Interviewer: The target is a bacterial YCII-related domain-containing protein: MFVVLIHYTKPLAEVDLHKPAHSAYLDQFYANKTMIVSGRRVDGRGGVLIANIASRAELDKLIASDPYKLNGVAEYEVIDFHPGKYAQEFGAFIHATPVINELRPDTPIPGGDVGTTSR

The starting minibinder is: GLRERVREGVERMARIFAGYVEQMRKILSRAALRRVVRRYFAWLARKVREALPDPAEILALVDRLEREQLERVDQ

A model of the two together, with the target as the first chain:
């Protein structure tokens, strides 16, 4: 399981030009439980992603097409960890092993867009 | 004037976004990529409505750019 720290390398106004595309892109990974949560850091200097994805190589493919990466407005720090303990509800993500590569099928979003809102 | 500045912004943003779509094609299914396109242009249409008291002409441009992008996704 991965924690990804996003570090903005440009002023927030420049980063935010790409936020709508970045959000639309990340939304595609919530329905299959690849993306667990994402959000802006409280200090405003970047973001955090928590993802359960099959490998670091698959995570790198996700990052490589992120509009923030494509425009050089962010750098990414990746922490791979084993979830040793977790709240019961989190178990739904522990046992998922989604693949994000070129063959990801359409997956309906249960109950609407619950993965991301504005930000 | 204001309308022309908004038109130019829409065209520039759509051009930049088309570059993202070409990269995302490498890892997203066609249907996922169509959802990305639709969400982005829905956001862009909202920004146009917020910026202009009479947005109809520029909203028609947004709709055309969206259709063009969806056609490219389907290729």
């Amino acid at each position: 399981m991965f924690v990804v720290l996003i570090h903005y390398t440009k002023p927030l106004a420049e980063v935010d030009l790409h936020k709508p595309a970045h959000s639309a892109y990340l939304d595609q990974f919530y329905a299959n439980k690849t993306m667990i949560v994402s959000g802006r850091r409280v200090d405003g200097r970047g973001g955090v992603l928590i993802a359960n994805i099959a490998s670091r190589a698959e995570l790198d493919k996700l990052i490589a097409s992120d509009p923030y990466k494509l425009n050089g407005v962010a750098e990414y720090e990746v922490i791979d960890f084993h979830p040793g303990k977790y709240a019961q509800e989190f178990g739904a993500f522990i046992h998922a092993t989604p693949v994000i590569n070129e063959l990801r099928p359409d997956t309906p979003i249960p109950g609407g867009d619950v993965g991301t809102t504005s930000r | 004037g204001l309308r022309e500045r908004v038109r130019e912004g829409v065209e520039r943003m759509a051009r930049i976004f088309a570059g993202y779509v070409e990269q995302m094609r490498k890892i997203l299914s066609r249907a996922a990529l169509r959802r990305v396109v639709r969400r982005y242009f829905a956001w862009l249409a909202r920004k146009v409505r917020e910026a202009l008291p009479d947005p109809a002409e520029i909203l028609a441009l947004v709709d055309r750019l969206e259709r063009e992008q969806l056609e490219r996704v389907d290729q």

Designer: All structures and binding effects here are predicted by computation rather than measured.

Interviewer: What do p.Tyr20Asn, p.Ala32Lys and p.Arg39Gly do to the binder?

Designer: Tyr20, on helix 1, hydrogen-bonds to target His18 and Asn71 and contacts Ala21, Pro67 and Leu70. On helix 2, Ala32 meets target Gln28, and Arg39 forms salt bridges with target Asp27 and Asp113. The combination is expected to hurt. The binder shifts, Asn20 keeps only the Asn71 bond, and glycine forfeits the salt bridges, plausibly costly losses.

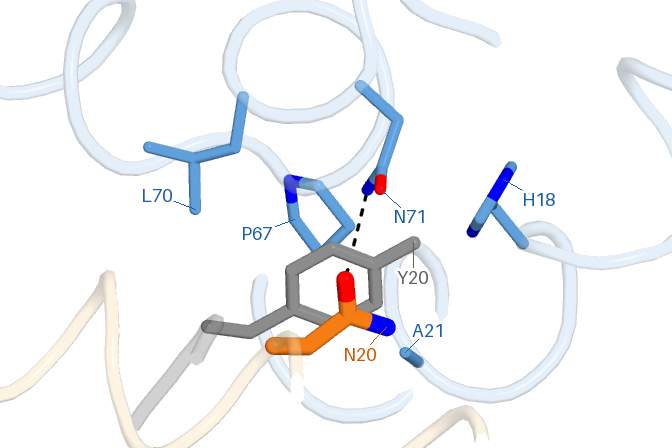
Binder p.Tyr20Asn near target His18, Pro67 and Asn71, with the old side chain gray, the new orange and target residues blue. These views use one predicted model apiece and draw its polar contacts as dashes; only those that persist from model to model count as bonds in the text.

Interviewer: What about p.Ile27Val with p.Ala51Glu?

Designer: Ile27, late in helix 1, rests against target Tyr25, Lys61 and Leu62; Ala51 has no stable contact. Little change is expected. The binder shifts and valine trades Tyr25 for Phe29, perhaps an even hydrophobic exchange.

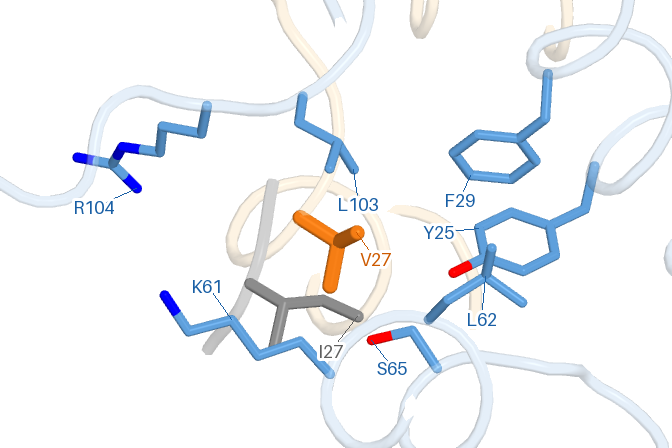
Binder p.Ile27Val near target Tyr25, Phe29 and Lys61.

Interviewer: And p.Gln23Tyr, p.Met24Ser and p.Ala31Glu?

Designer: Gln23 touches target Leu70 and makes a backbone hydrogen bond with Ser65. Met24 lies against target Tyr25 and Pro67, while Ala31 lacks a partner. These are expected to hurt badly. No reliable complex emerges, possibly because small, polar serine cannot cover methionine's hydrophobic patch.

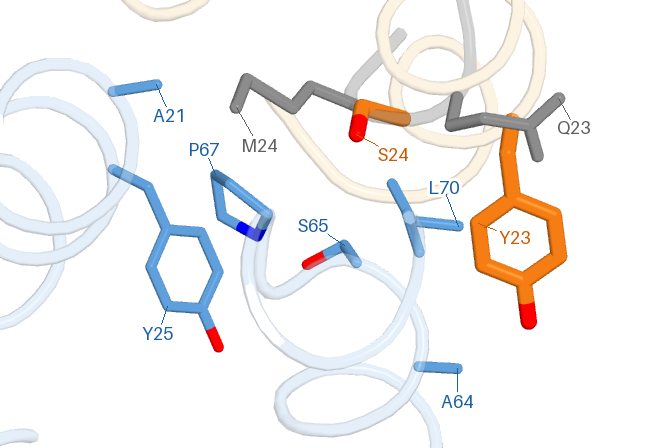
Binder p.Gln23Tyr and p.Met24Ser near target Tyr25, Ser65 and Pro67.

Interviewer: How does p.Lys26Gln with p.Ile27Val fare?

Designer: Lys26 grazes target Glu102, beside Ile27's hydrophobic contacts. The pair is expected to hurt. Gln26 has no lasting partner and Val27 reaches only target Lys61, so thinner packing may be responsible.

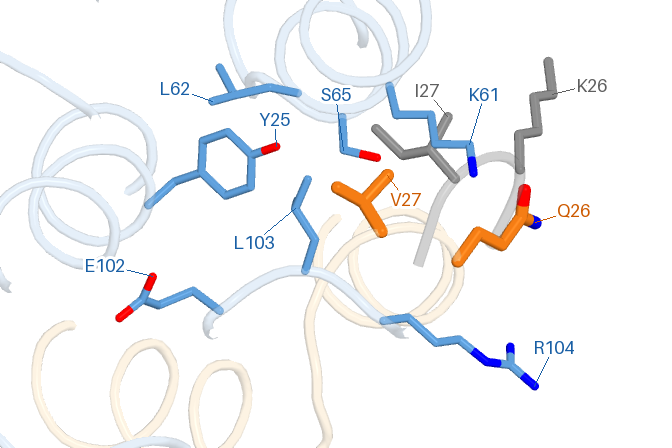
Binder p.Lys26Gln and p.Ile27Val near target Lys61 and Glu102.

Interviewer: And p.Arg25Ala with p.Ile27Val?

Designer: Arg25 makes no steady target contact, unlike Ile27. This pair is expected to help and becomes the parent sequence. Val27 meets target Phe29 and Lys61, while Ala25 stays free. Alanine may stabilize helix 1; the contacts alone don't explain the gain.

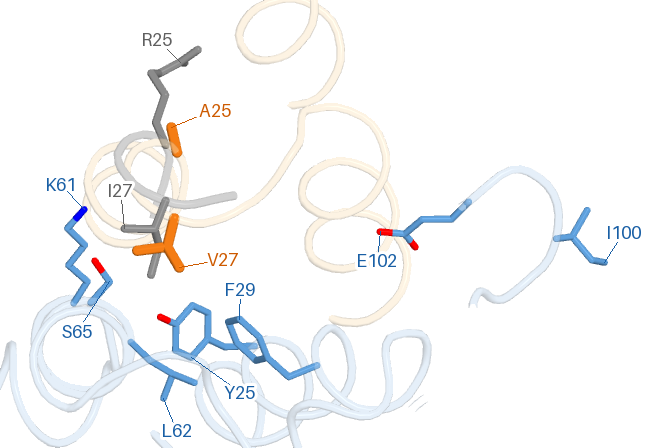
Binder p.Arg25Ala and p.Ile27Val near target Phe29 and Lys61.

Interviewer: What happens with p.Leu28Trp and p.Arg35Tyr?

Designer: Leu28, in the loop after helix 1, nestles against target Tyr25, Gln28 and Phe29; Arg35 hydrogen-bonds to that glutamine. They are expected to hurt greatly. The placement becomes uncertain, perhaps because two bulky rings crowd one site.

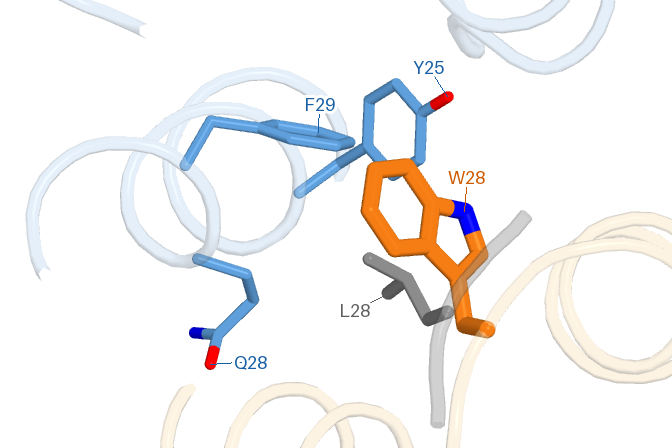
Binder p.Leu28Trp, overlaid on the earlier pose, near target Tyr25, Gln28 and Phe29.

Interviewer: Take p.Val27Gly, p.Ala32Thr and p.Val36Ile.

Designer: Val27 contacts target Phe29 and Lys61, Ala32 target Gln28, and Val36 target Ala24 and Gln28. Expect this trial to hurt severely, with no dependable binding position. Glycine removes packing and can loosen a helix, while the larger residues may crowd Gln28.

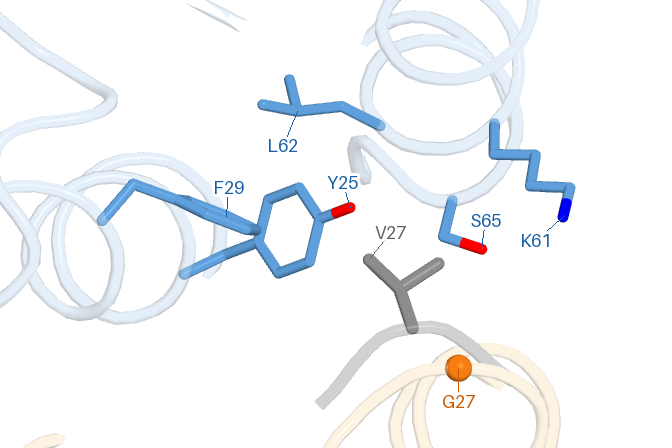
Binder p.Val27Gly, overlaid on the earlier pose, near target Phe29 and Lys61.

Interviewer: What of p.Tyr20Gln, p.Ala32Leu and p.Tyr40Ile?

Designer: Tyr20 bridges target His18 and Asn71, Ala32 adjoins target Gln28, and Tyr40 covers target Pro20 and Ala21. The set is expected to hurt a great deal. No convincing complex forms; losing Tyr40's flat ring or enlarging Ala32 could contribute.

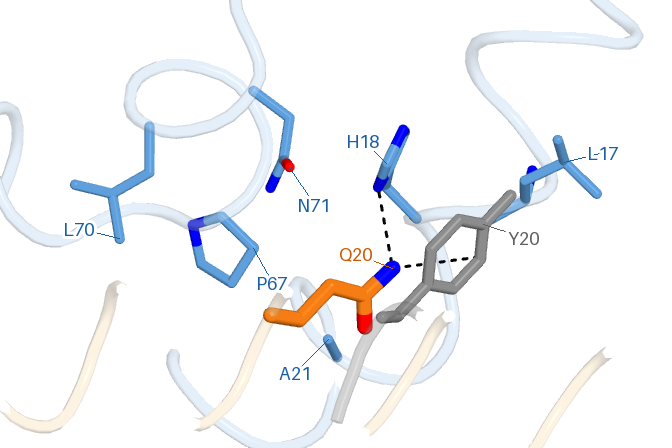
Binder p.Tyr20Gln near target His18, Pro67 and Asn71.

Interviewer: And p.Val36Leu with p.Arg39Tyr?

Designer: Both original residues touch target Ala24, and Arg39 also hydrogen-bonds to Ser23 and pairs with Asp27. These mutations are expected to hurt sharply, leaving the pose unresolved. Tyrosine cannot form that salt bridge, and leucine may fit poorly.

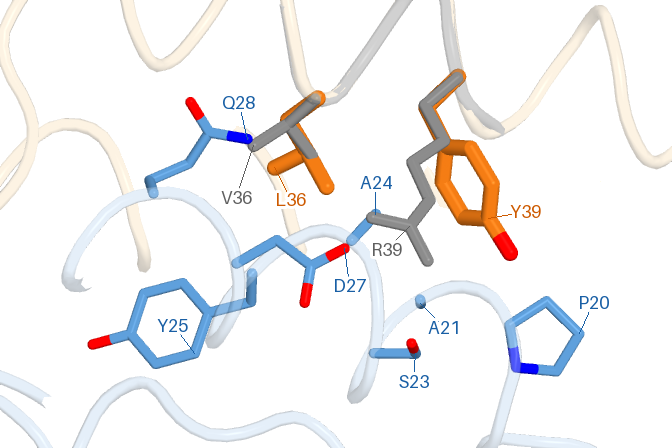
Binder p.Val36Leu and p.Arg39Tyr, overlaid on the earlier pose, near target Ala24 and Asp27.

Interviewer: How about p.Tyr20Gln with p.Ser29Asp?

Designer: Tyr20 has its two hydrogen bonds and broad packing; Ser29, in the loop, has no regular partner. The pair is expected to help and is carried forward. Gln20 retains the target His18 bond and the Pro67 and Leu70 contacts, while Asp29 brushes target Asn101. The ring seems dispensable, though either mutation could supply the gain.

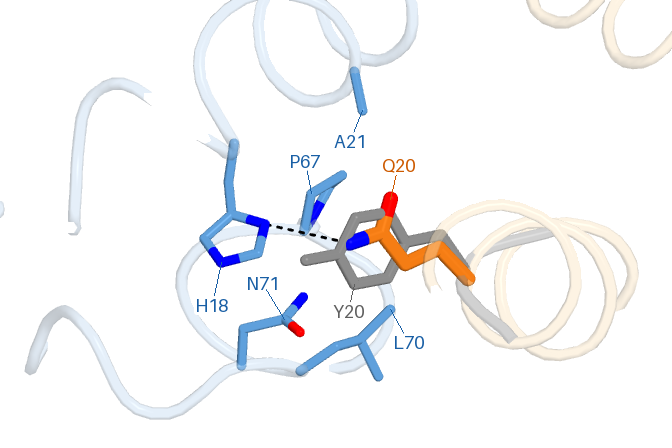
Binder p.Tyr20Gln near target His18, Pro67 and Leu70, with the old binder overlaid on the new pose.

Interviewer: What do p.Gln23His, p.Ile58Val and p.Arg64Glu bring?

Designer: Gln23 meets target Ser65 and Leu70; the other two, on helix 3, have no steady contacts. The expected effect is about neutral. His23 preserves both interactions, consistent with a backbone bond needing no particular side chain.

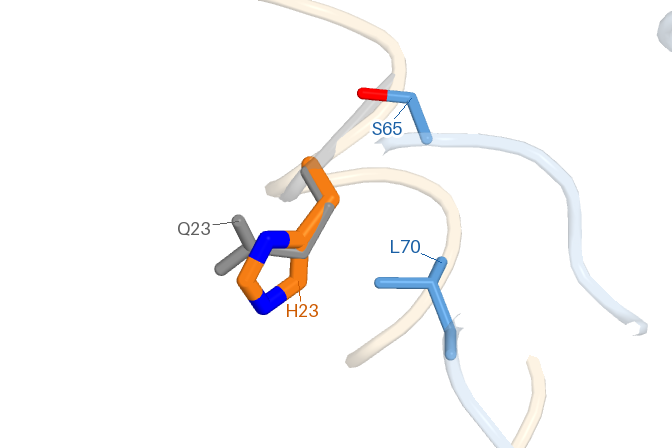
Binder p.Gln23His near target Ser65 and Leu70.

Interviewer: Consider p.Lys26Val, p.Arg35Leu and p.Trp43Ile.

Designer: Lys26 skims target Ser65 and Asn101, Arg35 bonds to target Gln28, and Trp43 covers target Pro20. Together they are expected to hurt. Leu35 touches Gln28 without a hydrogen bond, Ile43 offers Pro20 less surface, and Val27 loses a contact with target Ile100. Any of these could matter.

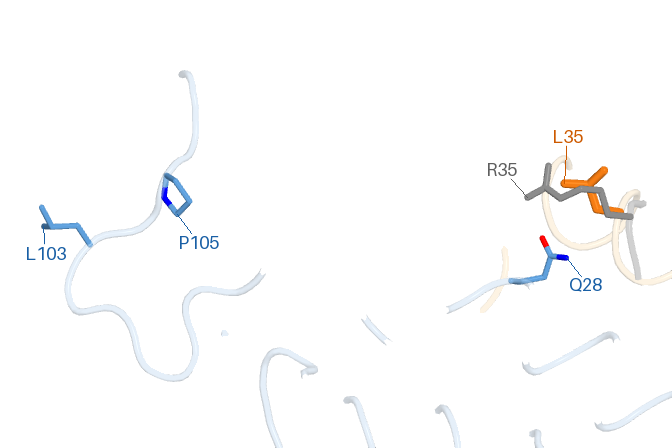
Binder p.Arg35Leu near target Gln28.

Interviewer: And p.Gln20Asp with p.Ile58Val?

Designer: Gln20 engages target His18, Pro67 and Leu70, while Ile58 lies outside the interface. The pair is expected to hurt considerably. Asp20 only bonds to target Asn71, and Gln23 loses its backbone bond with Ser65. New contacts with target Leu103 and Arg104 apparently fail to compensate.

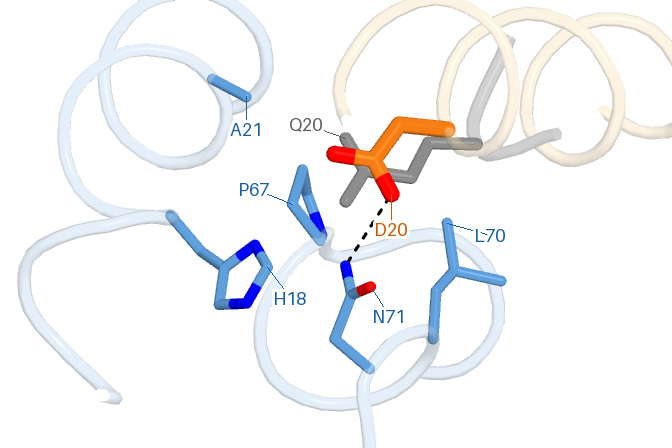
Binder p.Gln20Asp near target His18 and Asn71.

Interviewer: What about p.Val27Ile with p.Arg35His?

Designer: Val27 now touches target Lys61 and Ile100, and Arg35 bonds to target Gln28. This trial is expected to hurt. Isoleucine packs more widely, against target Tyr25, Phe29, Lys61 and Leu62, but His35 scarcely reaches Gln28, suggesting that arginine's bond matters.

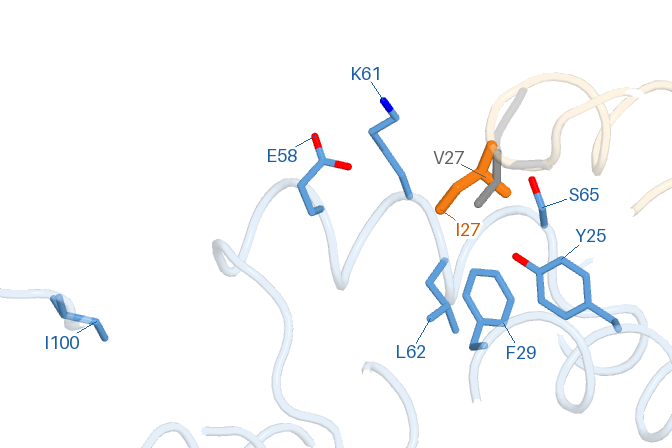
Binder p.Val27Ile near target Tyr25, Phe29 and Lys61.

Interviewer: And p.Phe17Ala with p.Lys26Arg?

Designer: Phe17, on helix 1, leans on target Ala21; Lys26 only skims the target. They are expected to hurt substantially, and no trustworthy pose results. Removing the ring may leave a gap, though arginine's part cannot be separated.

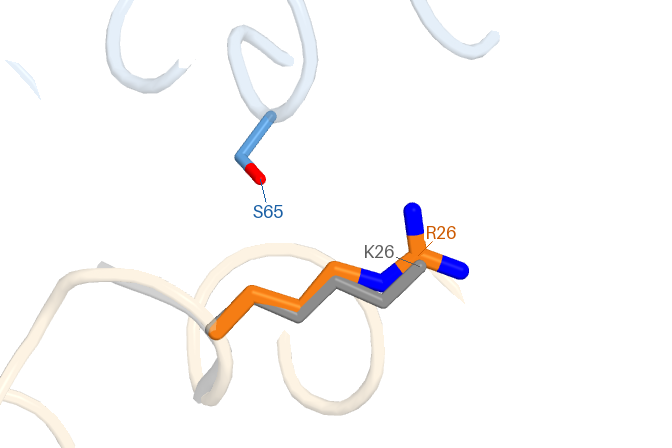
Binder p.Lys26Arg, overlaid on the earlier pose, near target Ser65.

Interviewer: How do p.Gln20Tyr and p.Gln23Arg fare?

Designer: Gln20 bonds to target His18, Gln23 to target Ser65, and both touch Leu70. The mutations are expected to hurt heavily. Yet Tyr20 regains its original contacts and Arg23 keeps glutamine's, so the contacts don't explain the drop.

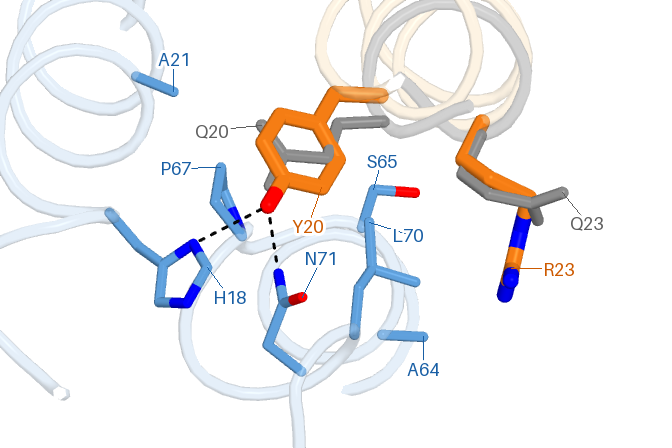
Binder p.Gln20Tyr and p.Gln23Arg near target His18, Ser65 and Leu70.

Interviewer: What about p.Gln20Asp, p.Gln23His and p.Ile58Val together?

Designer: The glutamines hold those same contacts, and Ile58 has none. This combination is expected to help and becomes the parent sequence. Asp20 bonds to target Asn71 and packs against Pro67 and Leu70, while His23 keeps the Ser65 bond. Only His23 distinguishes this from the earlier unfavorable Asp20 variant, so histidine appears to let aspartate fit.

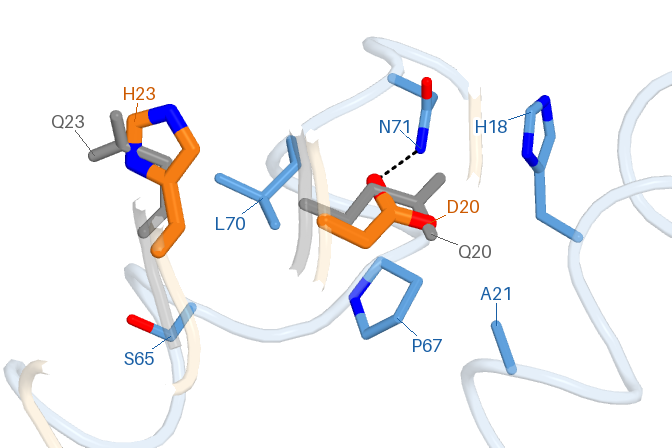
Binder p.Gln20Asp and p.Gln23His near target Ser65, Leu70 and Asn71.

Interviewer: Which design is best overall?

Designer: That one, carrying p.Tyr20Asp, p.Gln23His, p.Arg25Ala, p.Ile27Val, p.Ser29Asp and p.Ile58Val. It is predicted to be far better than the start, with a confidently modelled interface.

Its sequence is: GLRERVREGVERMARIFAGDVEHMAKVLDRAALRRVVRRYFAWLARKVREALPDPAEVLALVDRLEREQLERVDQ

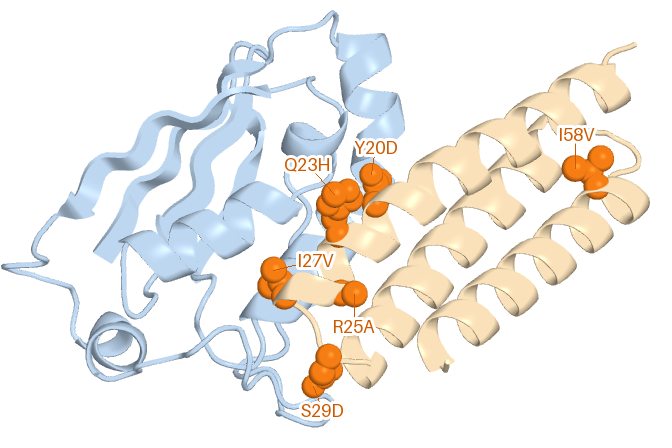
The final complex, with the target pale blue, the binder pale orange and side chains changed from the start as orange spheres.

Interviewer: What does this target want from a binder?

Designer: The predictions favor hydrophobic side chains at binder positions 24, 27 and 28 against target Tyr25, Phe29 and Pro67, and aromatic rings at 17, 40 and 43 over target Pro20 and Ala21. They favor compact residues at 32 and 36, with Arg35 reaching target Gln28 and Arg39 pairing with target Asp27. Near target Ser65, Leu70 and Asn71, Asp20 does best with His23 beside it.

They argue against Asp20 with Gln23, extra bulk around target Gln28, replacing either interface arginine, and stripping away hydrophobic packing. Because the mutations come in groups, most of these single-position preferences remain inferences.